The surface that this nanobody covers on a bacterial mannose-6-phosphate isomerase is built from loops rich in acidic residues, together with a short helix near the C-terminus. The structures and effects described here all come from computation: each verdict rests on how a predicted interface is rated, and none on a laboratory measurement.

Target sequence: MKEKMKKSNFNEDIVKLAQKNDYFRRVLLTTELSQLVVMSIQPGEDIGEETHDGIDQILSIVSGAGAAMIEGVTSPVKAGSVVVVPAGTRHNFVNTGKEPLKLYTVYAPPDHKDDTVHRTKADALTDPNEQHEE

Starting nanobody sequence: QVQLVESGGGLVQAGGSLRLSCAASGYVSLINVAGWFRQAPGKEREGVAAMYVSNGEALYADSVKGRFTISRDKGKNTVYLQMDSLKPEDTATYYCAARLDGRTYRRAWQWGQGTQVTVSS

Residues are numbered sequentially along each chain, without an antibody numbering scheme. At the start, the nanobody's Val33, Ala50, Tyr52 and Leu59 gather around Leu125 of the target helix, while Phe37, Trp109 and Trp111 meet target Pro128. CDR3 reaches the acidic loops. Each variant is compared with the parent sequence, meaning the best design so far, and substitutions always refer to the nanobody.

## Variant 1: Val33Tyr and Tyr52Leu

Combining Val33Tyr in CDR1 with Tyr52Leu in CDR2 is predicted to be strongly deleterious. In the parent, both residues touch target Leu125, and Tyr52 also lies against Gly48 and Lys121 and hydrogen bonds to the backbone of Ile47. The variant cannot be placed reliably on the target. A bulkier residue 33 may crowd the helix, and leucine lacks tyrosine's ring and hydroxyl, but the two effects cannot be separated.

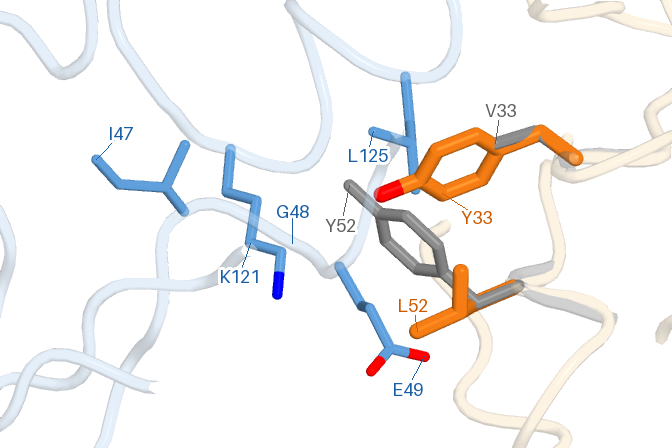
Val33Tyr and Tyr52Leu are overlaid on the parent pose near target Ile47, Gly48, Lys121 and Leu125, with old side chains in gray, new ones in orange and target residues in blue. In every panel, a dashed line is a polar contact in that particular model; some don't hold up in repeat predictions, and the text doesn't count them.

## Variant 2: Tyr52Glu and Arg107Leu

With Tyr52Glu and the CDR3 substitution Arg107Leu, predicted affinity is much lower. Glu52 forms a salt bridge with target Lys121 and still touches Leu125, but it gives up the Ile47 and Gly48 contacts and brings a negative charge near Asp46. Arg107 pairs with target Glu50, Asp111 and Glu130 in the parent, whereas leucine finds no lasting partner. Leaving this acidic cluster without a countercharge is plausibly costly, although either substitution could account for the decline.

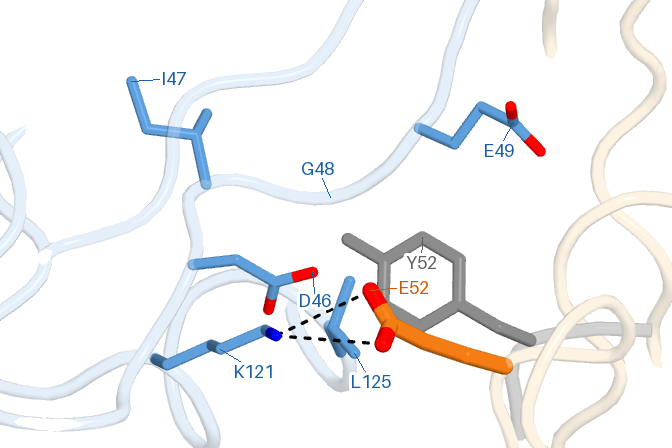
Tyr52Glu is shown with target Asp46, Ile47, Gly48, Lys121 and Leu125.

## Variant 3: Leu59Lys

The CDR2 substitution Leu59Lys is predicted to be neutral. Like leucine, lysine rests against target Lys121, Ala122 and Leu125, probably using its hydrocarbon stem, and it adds a salt bridge to Glu45. Elsewhere, a backbone hydrogen bond between nanobody Gly47 and target Thr126 disappears. The new charge pairing brings no net gain, and the parent keeps Leu59.

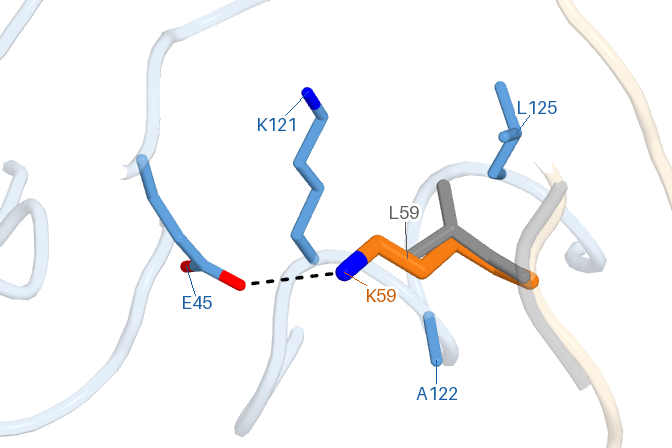
Leu59Lys is shown beside target Glu45, Lys121, Ala122 and Leu125.

## Variant 4: Arg99Pro and Arg107Lys

The variant carrying Arg99Pro and Arg107Lys, both in CDR3, is expected to be a far weaker binder. Arg99 only grazes target Ala124, Leu125 and Glu130 in the parent, while Arg107 engages the acidic cluster. No dependable complex emerges for the variant. Proline could distort the base of the loop, and lysine, though still positive, cannot spread hydrogen bonds across several carboxylates as readily as arginine.

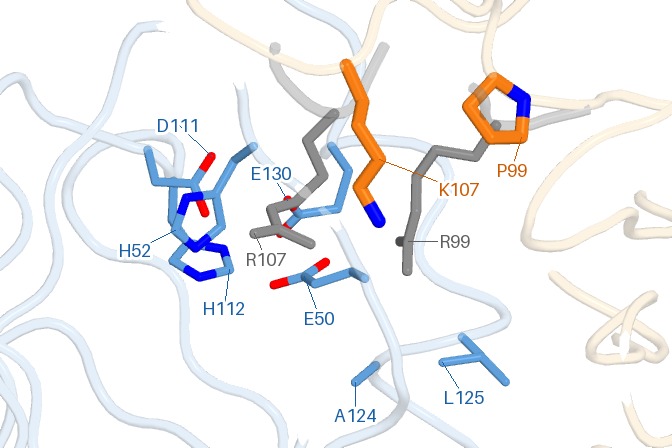
Arg99Pro and Arg107Lys are superimposed on the parent pose among target Glu50, Asp111, Ala124, Leu125 and Glu130.

## Variant 5: Arg106Met and Ala108Arg

Together, Arg106Met and Ala108Arg are predicted to be tolerated, with essentially no change in affinity. CDR3 residue 106 trades a contact with target Ile55 for one with His52. Arg108, like the alanine it replaces, merely brushes target Glu130 and Gln131. Neither arginine forms a salt bridge, which may explain why moving the charge matters so little. The parent is retained.

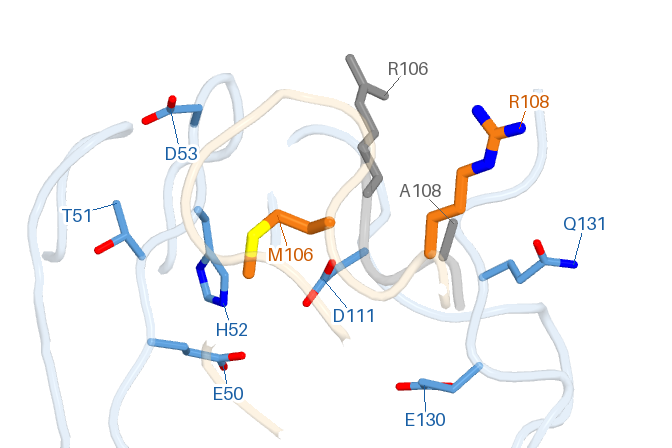
Arg106Met and Ala108Arg are shown near target His52, Asp53, Glu130 and Gln131.

## Variant 6: Tyr52Asn

On its own, Tyr52Asn is predicted to be severely damaging. The tyrosine spans the gap between the target loop at Ile47 and Gly48 and the helix at Lys121 and Leu125; with asparagine, the model finds no convincing binding mode. A short amide can form hydrogen bonds, but it presumably lacks the reach and flat surface to join these two segments.

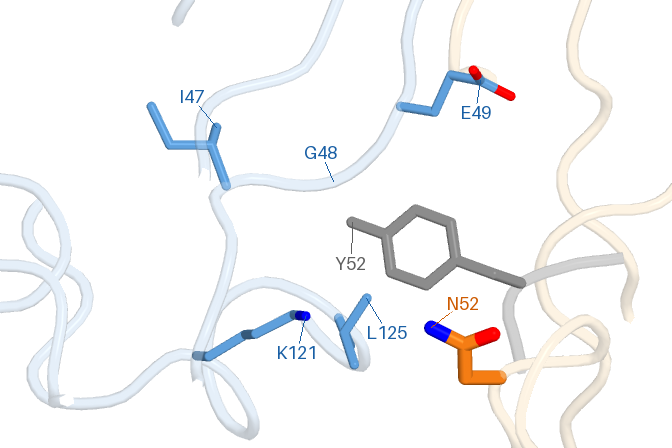
Tyr52Asn is shown with target Ile47, Gly48, Glu49, Lys121 and Leu125.

## Variant 7: Val33Leu and Tyr52Glu

Pairing Val33Leu with Tyr52Glu gives much lower predicted affinity. Leu33 preserves the contact with target Leu125. Glu52 again bridges to Lys121, sits close to the like-charged Asp46 and loses touch with Ile47 and Gly48. Since Arg107 is intact this time, suspicion falls on the glutamate, although a contribution from Leu33 cannot be excluded.

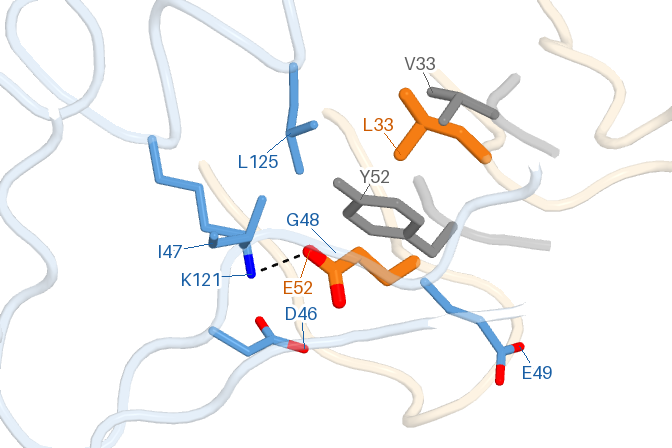
Val33Leu and Tyr52Glu are shown near target Asp46, Gly48, Lys121 and Leu125.

## Variant 8: Tyr52Trp

The single substitution Tyr52Trp is predicted to be highly deleterious. Tryptophan keeps the contacts with target Gly48 and Leu125, but it loses Lys121, and its hydrogen bond goes to the backbone of Glu49 instead of Ile47. The bond from nanobody Gly47 to target Thr126 also vanishes, though that was tolerated in variant 3. Aromatic character alone is evidently insufficient, and the site seems to favor tyrosine's particular shape.

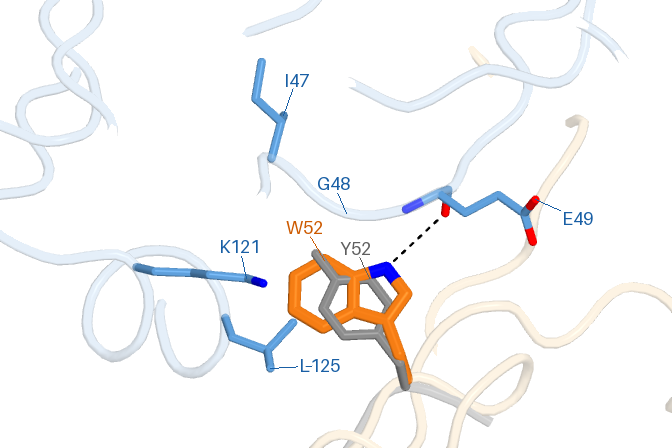
Tyr52Trp is shown against target Ile47, Gly48, Glu49, Lys121 and Leu125.

## Variant 9: Glu57Met and Arg103Leu

Introducing Glu57Met in CDR2 and Arg103Leu in CDR3 yields what is expected to be a much weaker binder. Methionine relieves the closeness of Glu57 to the negative target Asp46, but forfeits the salt bridge to Lys121. Arg103 lies against target Asp53 and hydrogen bonds to it through its own backbone, whereas leucine scarcely reaches that residue. Both sites largely disengage, so the loss cannot be assigned to one.

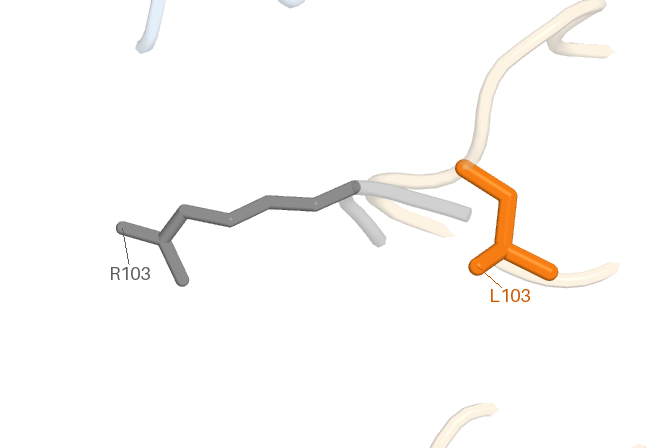
Arg103Leu is shown with the parent nanobody overlaid on the new pose, where no target residue is near enough to be drawn.

## Variant 10: Glu57Trp

Glu57Trp alone is predicted to be very damaging. It removes the salt bridge to target Lys121, and the position of the nanobody becomes uncertain. Together with the methionine variant, this suggests that the pairing is worth more than any repulsion from Asp46, although the bulk of tryptophan may impose a penalty of its own.

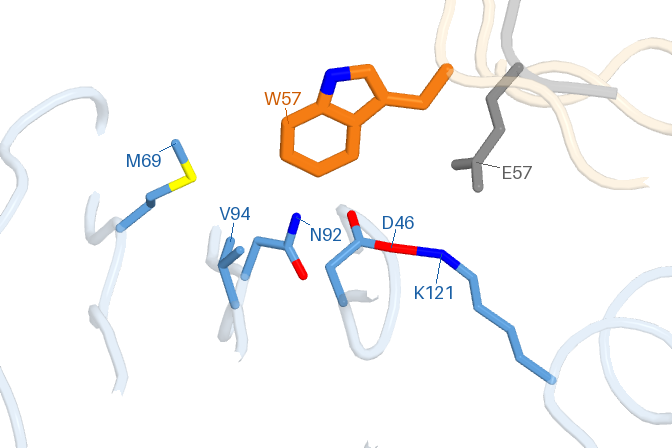
Glu57Trp is shown near target Asp46, Met69, Asn92, Val94 and Lys121.

## Variant 11: Ser54Tyr

The CDR2 substitution Ser54Tyr is predicted to be beneficial. Serine makes only a glancing contact with target Glu49. Tyrosine extends across Gly48 and Glu49 and hydrogen bonds to Asp46. Because glycine has no side chain, it leaves backbone exposed for a flat ring to cover, and the hydroxyl can engage a carboxylate without adding charge. This fit probably explains the gain, and the variant becomes the parent sequence.

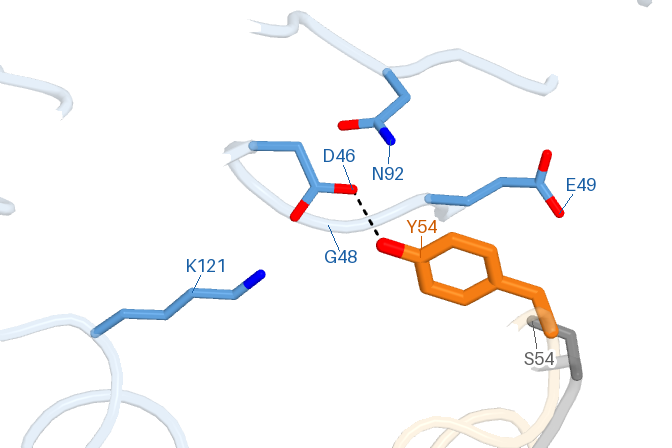
Ser54Tyr is shown alongside target Asp46, Gly48 and Glu49.

## Variant 12: Val33Lys and Asp101Asn

Predicted affinity falls sharply with Val33Lys and the CDR3 substitution Asp101Asn. Lys33 still touches target Leu125, but places a charge beside this nonpolar side chain. Asn101 retains the hydrogen bond to the backbone of target Thr51, while losing aspartate's additional bond to that residue and its contact with Glu50. Either change may be responsible, and these modest differences do not fully explain so large a drop.

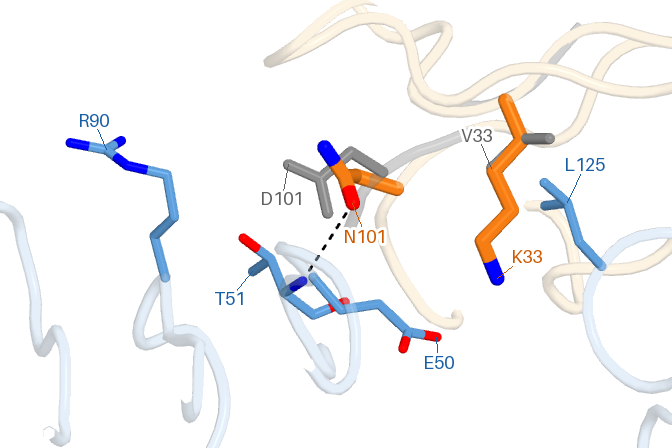
Val33Lys and Asp101Asn are shown with target Glu50, Thr51, Arg90 and Leu125.

## Variant 13: Glu57Lys and Arg107Asp

The double charge reversal Glu57Lys and Arg107Asp is predicted to be strongly deleterious. In the parent, Glu57 pairs with target Lys121, and Arg107 pairs with Glu50, Asp111 and Glu130 while also contacting His52 and His112. The variant has no well-defined placement. Were the parent pose kept, both new residues would face like charges, so repulsion at either site or both is a likely cause.

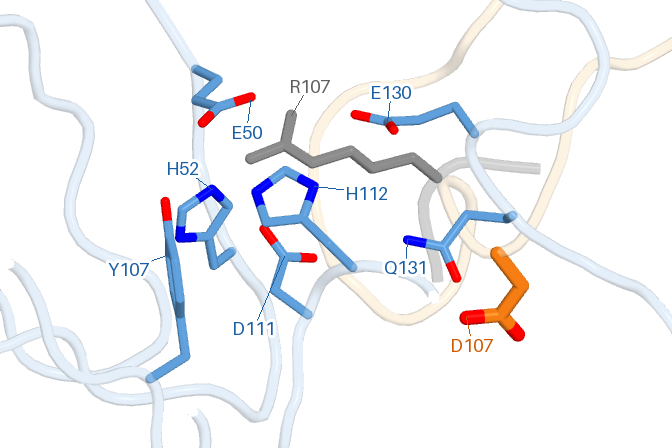
Arg107Asp is laid onto the parent pose among target Glu50, His52, Asp111, His112 and Glu130.

## Variant 14: Ala50Gly and Arg99Tyr

With Ala50Gly in CDR2 and Arg99Tyr in CDR3, the nanobody is expected to be a far weaker binder. Glycine removes the methyl group that meets target Leu125, and tyrosine puts a rigid ring where Arg99 skirts Ala124, Leu125 and Glu130. The prediction settles on no trustworthy pose. Both variants that replace Arg99 fare poorly, hinting at a role beyond its slight contacts, but each carries a second substitution.

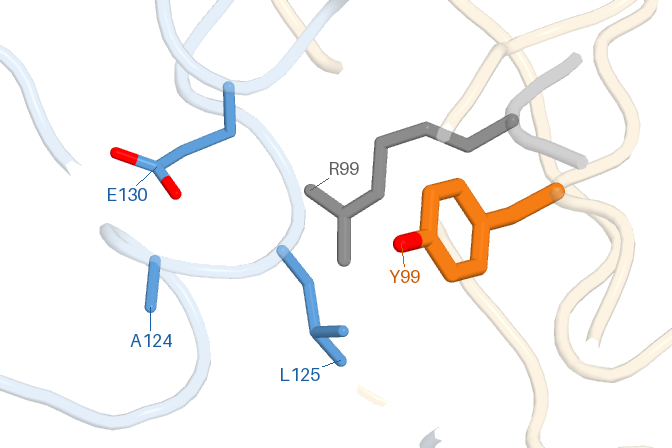
Arg99Tyr is shown near target Ala124, Leu125 and Glu130.

## Variant 15: Tyr105Val and Ala108Ile

The CDR3 pair Tyr105Val and Ala108Ile is predicted to be advantageous. Valine gives up tyrosine's contact with target Gly54 and only skims Asp53. Isoleucine lies against Glu134 at the end of the target, which alanine does not reach.

Neighboring contacts shift too. Nanobody Arg103 gains a salt bridge to target Glu71 and a hydrogen bond to the backbone of Gly88, and Arg106 meets His132, while the bond from Arg107 to His52 is among those lost. The benefit may come from a resettling of the whole loop, so neither substitution can be credited alone. Both are carried into the new parent sequence.

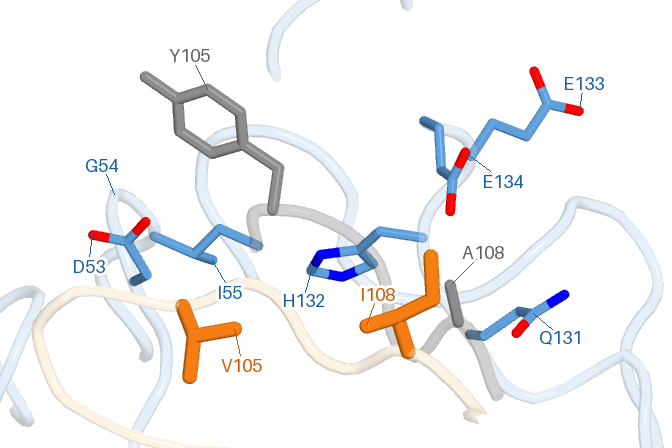
Tyr105Val and Ala108Ile are shown with target Asp53, Gly54, Gln131, Glu133 and Glu134.

## Variant 16: Ala50Trp and Ile108His

Combining Ala50Trp with Ile108His lowers predicted affinity greatly. His108 keeps the contact with target Glu134 and adds a hydrogen bond to it. Trp50 meets target Thr126 instead of Leu125, and nanobody Phe37 loses its own contact with Thr126. Crowding at the helix by the large indole is the more apparent explanation, though the histidine is not tested separately.

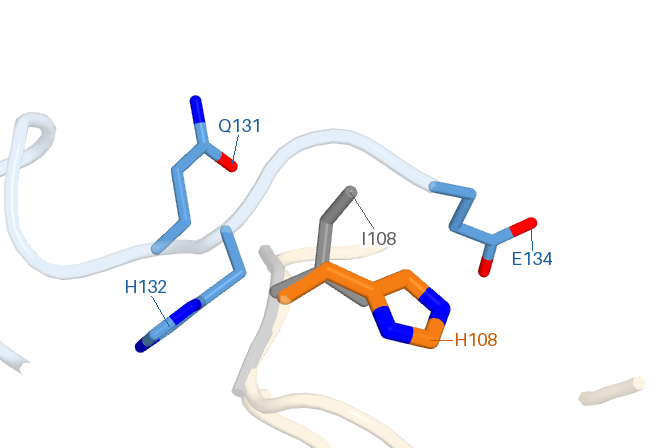
Ile108His is shown beside target Gln131, His132 and Glu134.

## Variant 17: Tyr54Arg

Tyr54Arg is predicted to be deleterious. Arginine forms a salt bridge with target Glu49, but approaches the positive Arg90 and gives up tyrosine's cover of Gly48 and its hydrogen bonds to Asp46 and the Glu49 backbone. Nanobody Arg103 also loses its links to target Glu71 and Gly88. Even on an acidic loop, a charge pair apparently cannot replace a well-fitted ring, and Tyr54 stays.

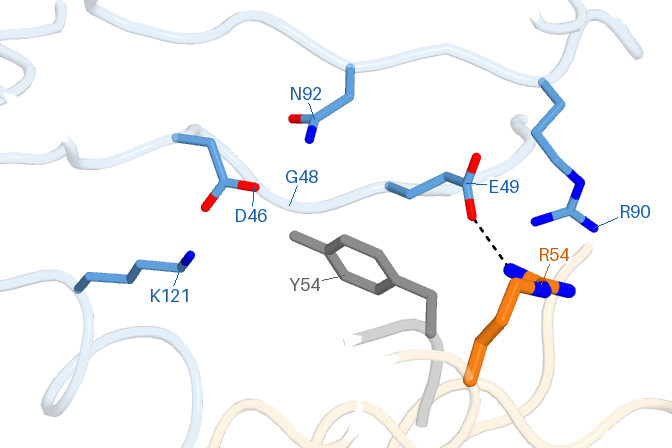
Tyr54Arg is shown among target Asp46, Gly48, Glu49 and Arg90.

## What the target favors

The best design overall is variant 15, which carries Ser54Tyr, Tyr105Val and Ala108Ile. Its interface is modelled with confidence, and its predicted affinity is much higher than that of the starting nanobody.

Final nanobody sequence: QVQLVESGGGLVQAGGSLRLSCAASGYVSLINVAGWFRQAPGKEREGVAAMYVYNGEALYADSVKGRFTISRDKGKNTVYLQMDSLKPEDTATYYCAARLDGRTVRRIWQWGQGTQVTVSS

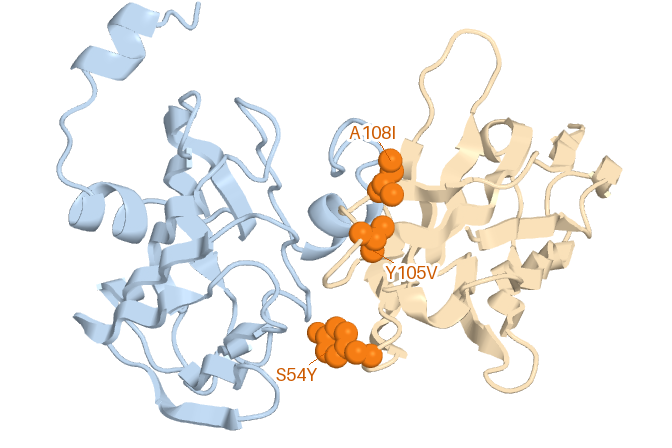
The final complex is shown with the target in pale blue, the nanobody in pale orange and the side chains that differ from the start as orange spheres.

The predictions favor a close fit around target Leu125, supplied by the nanobody's compact Val33 and Ala50, by Tyr52, and by leucine or lysine at position 59. Phe37, Trp109 and Trp111, which are never varied, cover target Pro128. Tyrosine is preferred at both 52 and 54, where the rings lie against target Gly48.

Charge appears most useful where it has a specific partner: nanobody Glu57 with target Lys121, Arg107 with Asp111 and Glu130, and Arg103 with Glu71. Asp101 holds the backbone of target Thr51. The evidence for these CDR3 residues comes from double substitutions, as does the preference for Val105 with Ile108, which accompanies closer engagement of the target's C-terminal tail.

The models argue against replacing Tyr52, removing the acid at 57 or the arginine at 107, and, less certainly, altering Arg99 or the small residues facing Leu125. They also discourage trading a fitted aromatic ring for a salt bridge simply because an opposite charge lies nearby.